# A minibinder against a DUF5580 protein

The target was a DUF5580 domain-containing protein from Callorhinchus milii, possibly a single domain of the full protein. Its binding site was a largely helical surface where arginines lay among leucines, an isoleucine and a tyrosine.

Target sequence: MKDKNHNSGVDNPSRGGKVLKIPGKIRRLESESMMEQDKESKLQEKNWIDRFTRLERALHLLDNRTAGGLYQCEARRVINNYNLIHHLNLRPQKIQEALDQFQSNGKVIVEPILQYLKEL

Starting minibinder, 90 residues: GIKELKKKLEKLFEKVKDKNEEDKESFKEAAEELLEELVKLFRKNPDDEEVEDLFEYFLVILAANAKDNEGLQEIQEKAVEEYRKFRKKQ

Modelled complex:
């Protein structure tokens, strides 16, 4: 048997600093600061990811309801609608690239499409 | 409320799977009624995640079935516009 887990050092030094740092904590906005701009940028990125999650849910819902037989035109329509209503700023060329790359016989493969769109 | 609307949405989705041309006008009328009900419910419950999920489910149904149905295309555009208005207020 290895030594019992005696871990006094692990509990003390980093316990509060890492776990209790809440990325979404709202701070008073201070103009022109590099840290203020970096914090604003990270908040907008998290906000964008939350909005993109709604597209992910919508496409998976539709894909499940069609038993994996989702056509490119149907997927394109959902992506375009969510791009507009959730301001995802997806370029038309990137959407077309995703749909063209990740298909089989005109039926889309949803997961890689979403990963491609989630990347810049 | 939400339970009745959810039943109406599932009913609409089942009808859309039928490729019956005779039903296109009936789908338009049902979809218009549902949109009005969803907008009212959203206004009363702007922070309710279940209501937002129902509205998005409606958008998915419309997007999946608008290809050859101009009536549904019109309702899809209106629904997207109404949802955008609501999202701006949040």
């Amino acid at each position: 048997m290895k030594d019992k887990n005696h871990n006094s050092g692990v509990d003390n030094p980093s316990r509060g600093g890492k776990v209790l740092k809440i990325p979404g904590k709202i701070r008073r906005l201070e103009s022109e600061s590099m840290m203020e701009q970096d914090k604003e940028s990270k908040l907008q990125e998290k906000n964008w990811i939350d909005r993109f999650t709604r597209l992910e849910r919508a496409l998976h819902l539709l894909d499940n309801r069609t038993a994996g037989g989702l056509y490119q035109c149907e997927a394109r329509r959902v992506i375009n609608n969510y791009n507009l209503i959730h301001h995802l700023n997806l370029r038309p060329q990137k959407i077309q690239e995703a749909l063209d790359q990740f298909q089989s016989n005109g039926k889309v493969i949803v997961e890689p499409i979403l990963q491609y769109l989630k990347e810049l | 409320g939400i339970k009745e609307l959810k039943k109406k949405l599932e009913k609409l989705f089942e009808k859309v799977k039928d490729k019956n041309e005779e039903d296109k006008e009936s789908f338009k009328e049902a979809a218009e009624e549902l949109l009005e009900e969803l907008v009212k419910l959203f206004r009363k419950n702007p922070d309710d995640e279940e209501v937002e999920d129902l509205f998005e489910y409606f958008l998915v149904i419309l997007a999946a079935n608008a290809k050859d149905n101009e009536g549904l295309q019109e309702i899809q555009e209106k629904a997207v516009e109404e949802y955008r208005k609501f999202r701006k207020k949040q």

All structures and effects described here were predicted by computation, and none was tested experimentally.

In the starting model, Glu10 and Phe13 of binder helix 1 met target Arg65. Helix 3 directed acidic side chains at target Arg54 and Arg57, while helix 4 covered target Leu84 and Ile85. Each variant was made from the best design so far, called the reference, and compared with it.

## The acidic face of helix 3

Taken together, Glu52Asp + Asp53Ser + Glu56Lys + Val80Ser appeared to disfavor predicted binding strongly. Binder Glu52 and Glu56 had formed salt bridges with target Arg54, Asp53 had paired with target Arg57, and Val80 had rested on target Asn81 and Ile85. The variant could not be placed reliably. Removing one negative charge and reversing another beside arginines was a plausible cause, although no mutation was isolated.

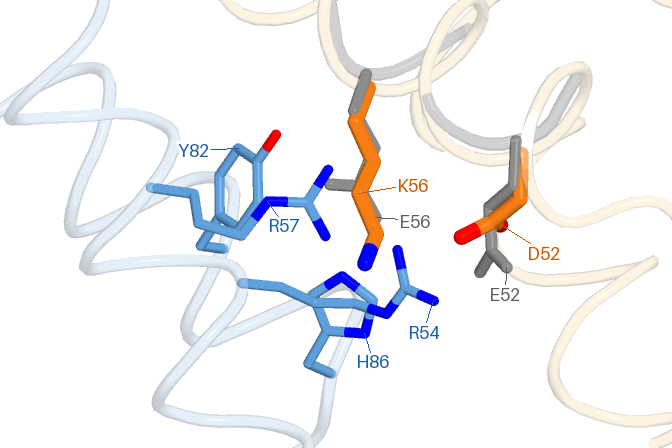
Glu56Lys and Glu52Asp laid onto the reference pose near target Arg54, Arg57, Tyr82 and His86, with old side chains gray, new ones orange and target residues blue. Only one of the repeated predictions is pictured each time, with dashes for its possible hydrogen bonds; the discussion ignores those that don't recur across predictions.

Within the binder, the Glu56Tyr change greatly decreased predicted affinity and left no dependable pose. Besides pairing with target Arg54, the glutamate had hydrogen-bonded to target Tyr82 and His86. A bulky, neutral ring presumably could not serve these partners as a carboxylate did. The starting design remained the reference.

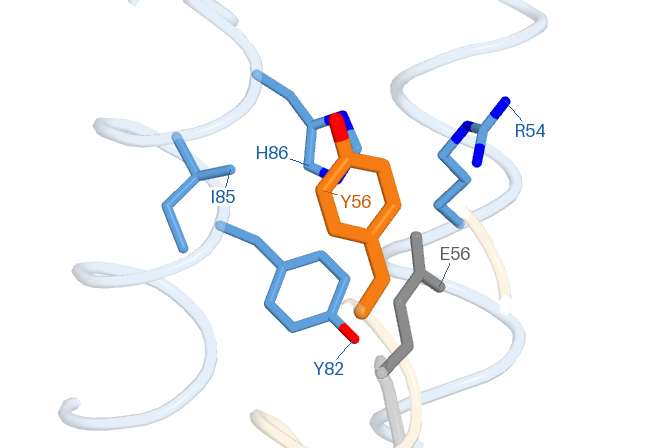
Glu56Tyr beside target Arg54, Tyr82, Ile85 and His86.

## The loop facing target Arg77

Lys67Glu + Val80Ile was evaluated for its effect on binding, and the computed call was about neutral. In the binder loop after helix 3, Lys67 had only grazed target Cys73 and Arg77, whereas glutamate formed a salt bridge with that arginine. On helix 4, Ile80 kept target Ile85 but lost Asn81. Helix 1 also gained contacts with target Leu62 and Arg65, so gains and losses may have cancelled. The pair was not retained.

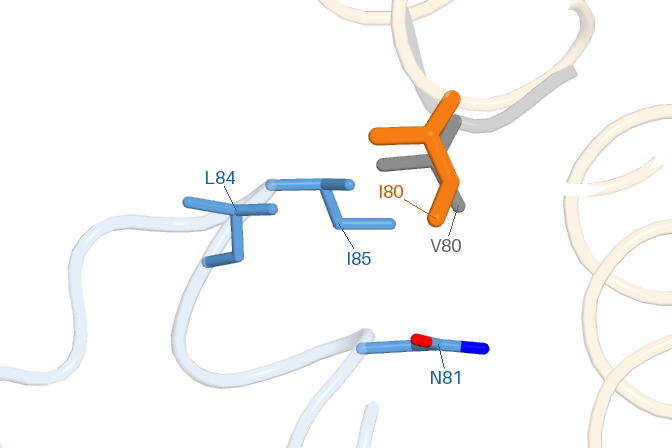
Val80Ile beside target Asn81, Leu84 and Ile85.

As a pair, Leu59Ile + Lys67Glu appeared to favor binding in the model, and this variant became the reference. Glu67 again paired with target Arg77 and also lay against Cys73. On helix 3, Ile59 traded leucine's marginal contact with target Ile85 for packing against Asn81. Binder Glu14 gained a salt bridge to target Arg65, and Gln76 a hydrogen bond to target Asn81. Since Lys67Glu had also occurred in a neutral variant, its benefit, if any, seemed to depend on the accompanying mutation.

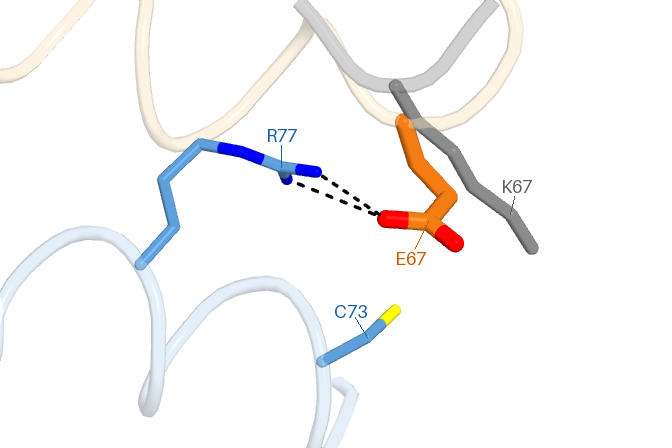
Lys67Glu beside target Cys73 and Arg77.

## Helix 3 and its flanks

The combined change Lys19Arg + Glu56Asn + Ala63Val + Tyr83Phe sharply lowered predicted affinity, with no reliable complex. Binder Lys19 had skimmed target Glu74, Ala63 had sat against target Arg77 and Val78, and Tyr83 against target Ile85. Losing the charge at position 56 fitted the earlier results, although a branched valine at 63 might also have crowded the interface.

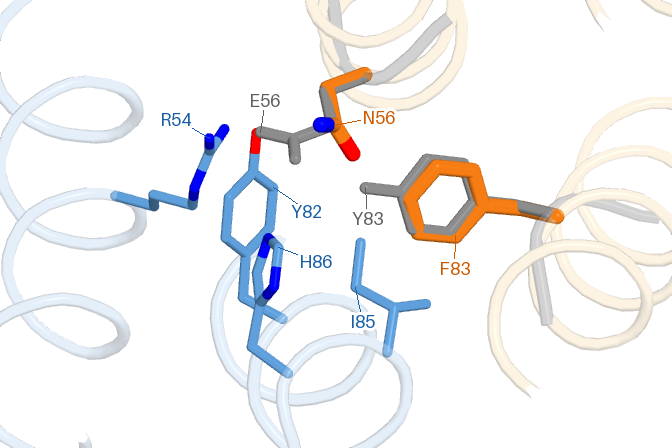
Glu56Asn and Tyr83Phe laid onto the reference pose near target Arg54, Tyr82, Ile85 and His86.

For Phe13Met + Asp53Asn, the computed verdict was strongly unfavorable. In the reference, binder Phe13 lay against target Arg65, and Asp53 now paired with target Arg54. The variant gave up both an aromatic face and a charge, and without a trustworthy pose either loss could have been responsible.

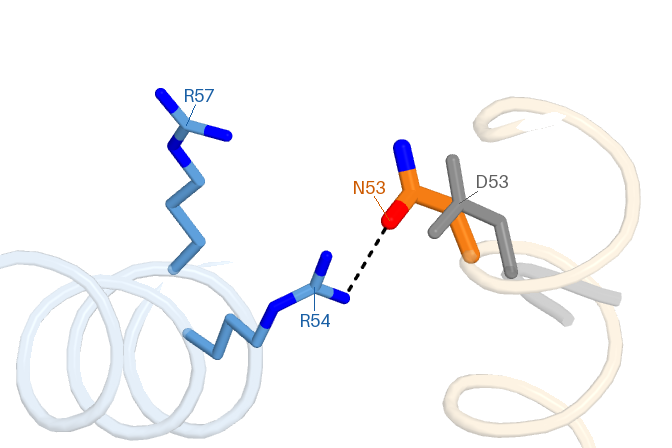
Asp53Asn beside target Arg54 and Arg57.

## The surface around target Ile85

Taken together, Ala63Tyr + Val80Leu appeared to disfavor modelled binding heavily. Binder Ala63 had come close enough to target Arg77 for a backbone hydrogen bond, while Val80 touched target Asn81, Leu84 and Ile85. No convincing pose emerged, perhaps because tyrosine could not fit where a methyl group had been.

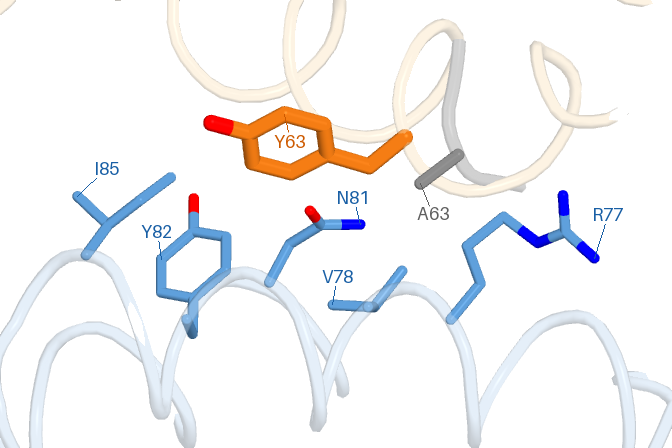
Ala63Tyr among target Arg77, Val78, Asn81, Tyr82 and Ile85.

Within the binder, Lys19Phe + Ala64Gly + Val80Leu + Arg84Met left predicted affinity essentially unaltered and was not kept. Phe19 found no lasting partner, Gly64 loosened alanine's contact with target Leu62, and Leu80 retained only target Asn81. Met84 covered target Leu84 and Ile85 as arginine had, suggesting that this contact relied on the aliphatic chain. Tolerance of Leu80 here pointed to Tyr63 as the likelier problem in the preceding variant.

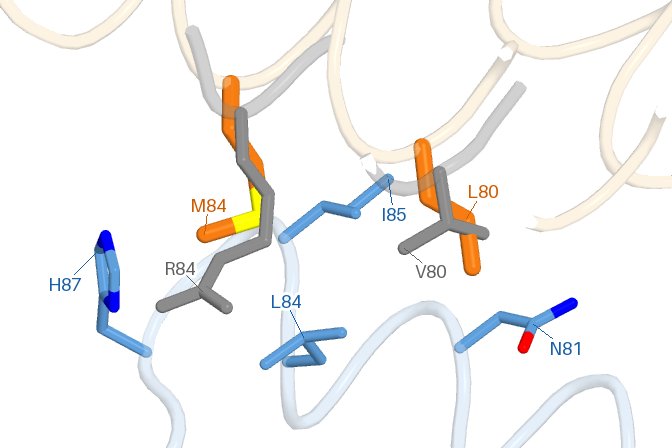
Val80Leu and Arg84Met beside target Asn81, Leu84, Ile85 and His87.

Phe13Leu + Tyr57Phe + Tyr83Phe + Arg87His was assessed, and the prediction was strongly unfavorable. Binder Phe13 had packed against target Arg65 and Tyr57 had hydrogen-bonded to it, while Tyr83 met target Ile85 and Arg87 brushed target His86. A weaker hold on Arg65 was one possible explanation, but the variant's placement was too uncertain to tell.

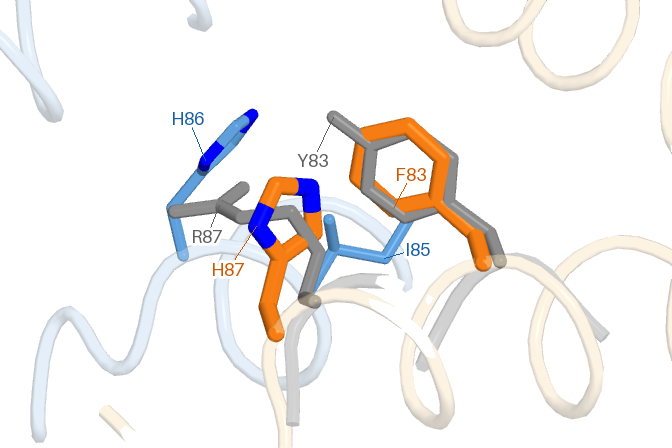
Tyr83Phe and Arg87His beside target Ile85 and His86.

## Around target Leu62 and Arg65

In combination, Glu10Gln + Lys19Tyr appeared to weaken predicted binding greatly, leaving no well-defined pose. Glutamine could not reproduce the salt bridge from binder Glu10 to target Arg65. That seemed the likelier cost, since the loop residue Lys19 had scarcely reached target Glu74.

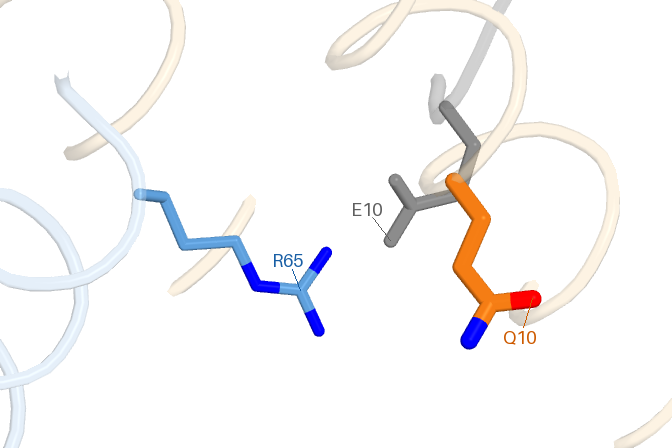
Glu10Gln beside target Arg65.

The Phe13Trp + Ala64Lys change greatly increased the binder's predicted affinity, and both mutations entered the reference. The larger ring of Trp13 spanned target Leu62 as well as Arg65. Where Ala64 had touched only target Leu62, lysine also ran along Thr66, Leu70 and Glu74, forming a salt bridge with the glutamate. Both side chains plausibly reached unused surface, outweighing the lost bridge from binder Glu14 to target Arg65.

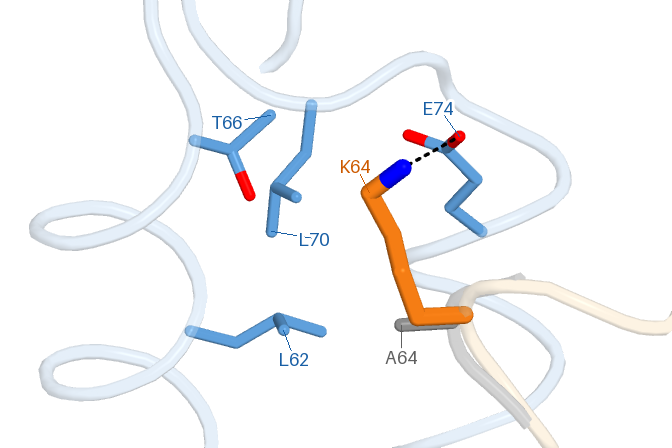
Ala64Lys among target Leu62, Thr66, Leu70 and Glu74.

## Charge pairs across the site

Glu52Asp + Glu56Arg + Glu67Arg + Val80Ala received a strongly unfavorable computed call. Arginines replaced the binder glutamates that had paired with target Arg54 and Arg77, while the side chains at 52 and 80 were shortened. No credible pose was obtained, and repulsion between like charges was a reasonable inference.

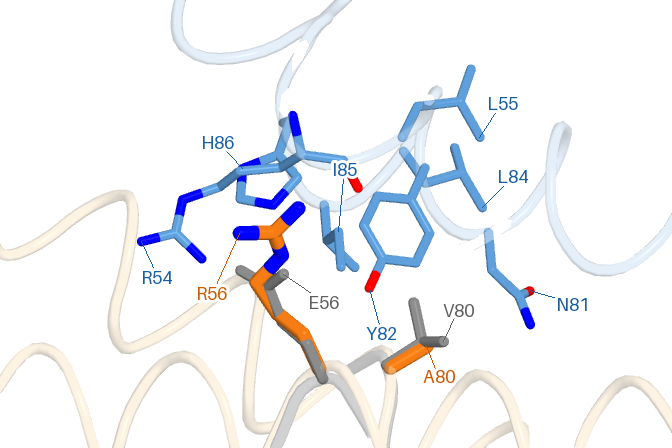
Glu56Arg and Val80Ala laid onto the reference pose near target Arg54, Asn81, Tyr82, Ile85 and His86.

Taken as a pair, Ala63Asp + Lys64Ile appeared to disfavor computed binding strongly. Asp63 gained a hydrogen bond to target Asn81, but Ile64 lost the salt bridge to target Glu74 and the contacts with Thr66 and Leu70. Binder Ile59, Glu67 and Gln76 also lost packing, and binder Arg87 approached the like-charged target Arg54. Both the missing lysine and a carboxylate in a tight space may have contributed.

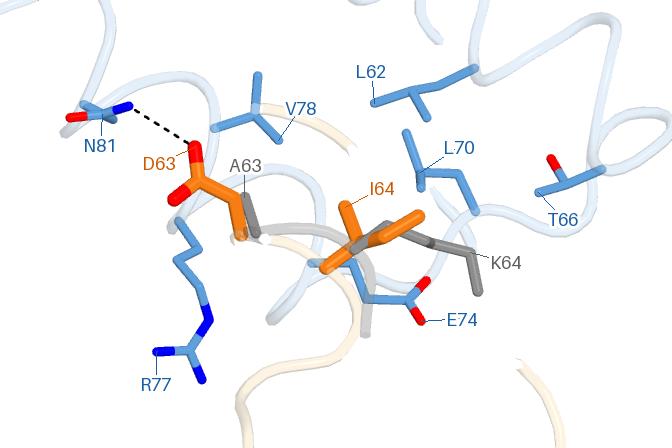
Lys64Ile and Ala63Asp among target Leu62, Thr66, Leu70, Glu74, Arg77, Val78 and Asn81.

Within the binder, Glu10Tyr + Glu67Met markedly decreased predicted affinity. The salt bridges to target Arg65 and Arg77 both vanished, as Tyr10 made no persistent contact and Met67 hardly reached Arg77. Binder Trp13 also slipped off target Arg65. Neutral side chains seemed poor substitutes for these acids, and the reference stood.

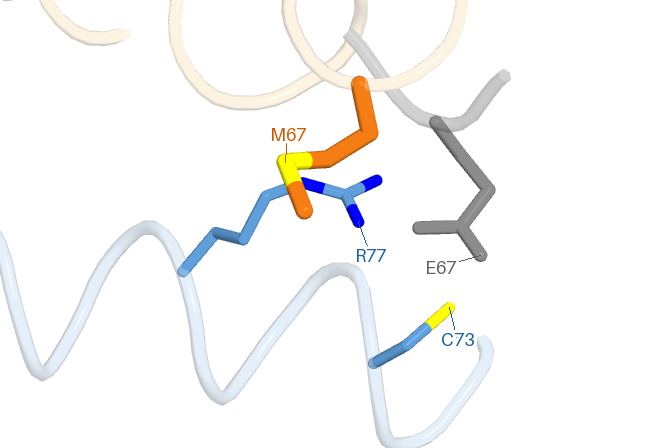
Glu67Met beside target Cys73 and Arg77.

## Packing along helices 3 and 4

Tyr57Glu was evaluated alone, and the predicted effect was favorable, making it the new reference. On helix 3, the glutamate kept tyrosine's contact with target Leu61 but lost its hydrogen bond to Arg65. Binder Trp13, Val60 and Lys64 gained contacts with target Leu61, Ala58 and Thr66, respectively, while binder Glu49 and Ala63 lost some. The contacts did not clearly explain the gain, though added negative charge may have suited this arginine-rich site.

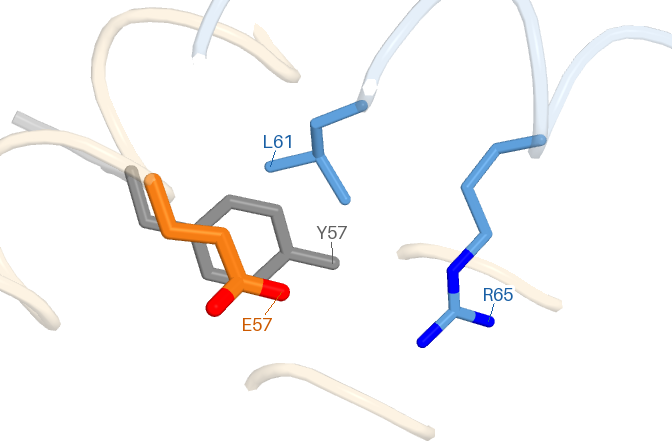
Tyr57Glu beside target Leu61 and Arg65.

Taken together, Leu41Ile + Ala63Gly + Gln76Glu + Val80Pro appeared to favor predicted binding and was carried forward. On helix 4, Glu76 replaced a hydrogen bond to target Arg77 with a salt bridge and also hydrogen-bonded to Asn81. Pro80 kept target Ile85 but lost Asn81. Gly63 touched the target only lightly, while binder Ile59 and Val60 gained target Ile85 and Val78, respectively, perhaps because helix 3 could settle closer. Position 41, on helix 2, made no stable target contact before or after. No single mutation could be credited.

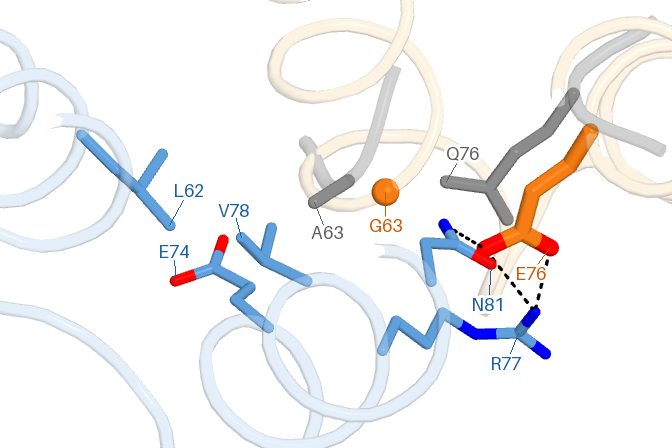
Ala63Gly and Gln76Glu among target Leu62, Glu74, Arg77, Val78 and Asn81.

## The whole interface

This last variant was the best overall, with a confidently modelled interface and far better predicted binding than the start. It carried Phe13Trp + Leu41Ile + Tyr57Glu + Leu59Ile + Ala63Gly + Ala64Lys + Lys67Glu + Gln76Glu + Val80Pro.

Final sequence: GIKELKKKLEKLWEKVKDKNEEDKESFKEAAEELLEELVKIFRKNPDDEEVEDLFEEFIVILGKNAEDNEGLQEIEEKAPEEYRKFRKKQ

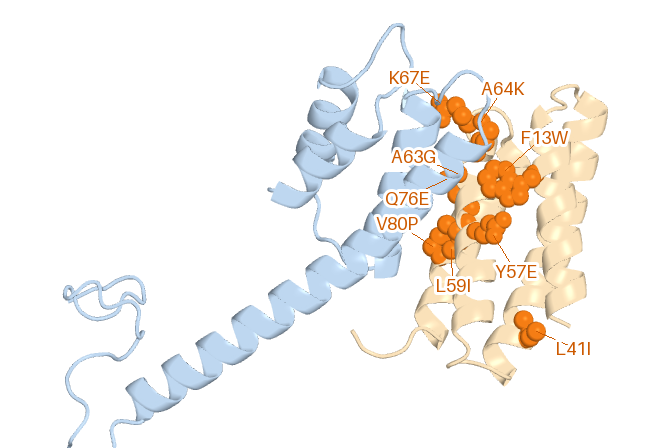
The final complex, with the target pale blue, the binder pale orange and side chains that differ from the start as orange spheres.

The predictions favored binder acids opposite the target's arginines: Glu10 for Arg65, Asp53 and Glu56 for Arg54, and Glu67 and Glu76 for Arg77. Glutamate was also preferred to tyrosine at binder position 57. Around target Leu62, they favored a large aromatic at 13 together with a lysine at 64 that reached target Glu74. Binder Ile59, Val60, Pro80, Tyr83 and the aliphatic part of Arg84 supplied further packing, and position 63 fared best as alanine or glycine.

The changes to avoid, according to the models, were loss or reversal of the acids facing arginines and added bulk at binder position 63. Of these, only the replacement of Glu56 was shown to be costly by a single mutation; the rest were inferred from combinations.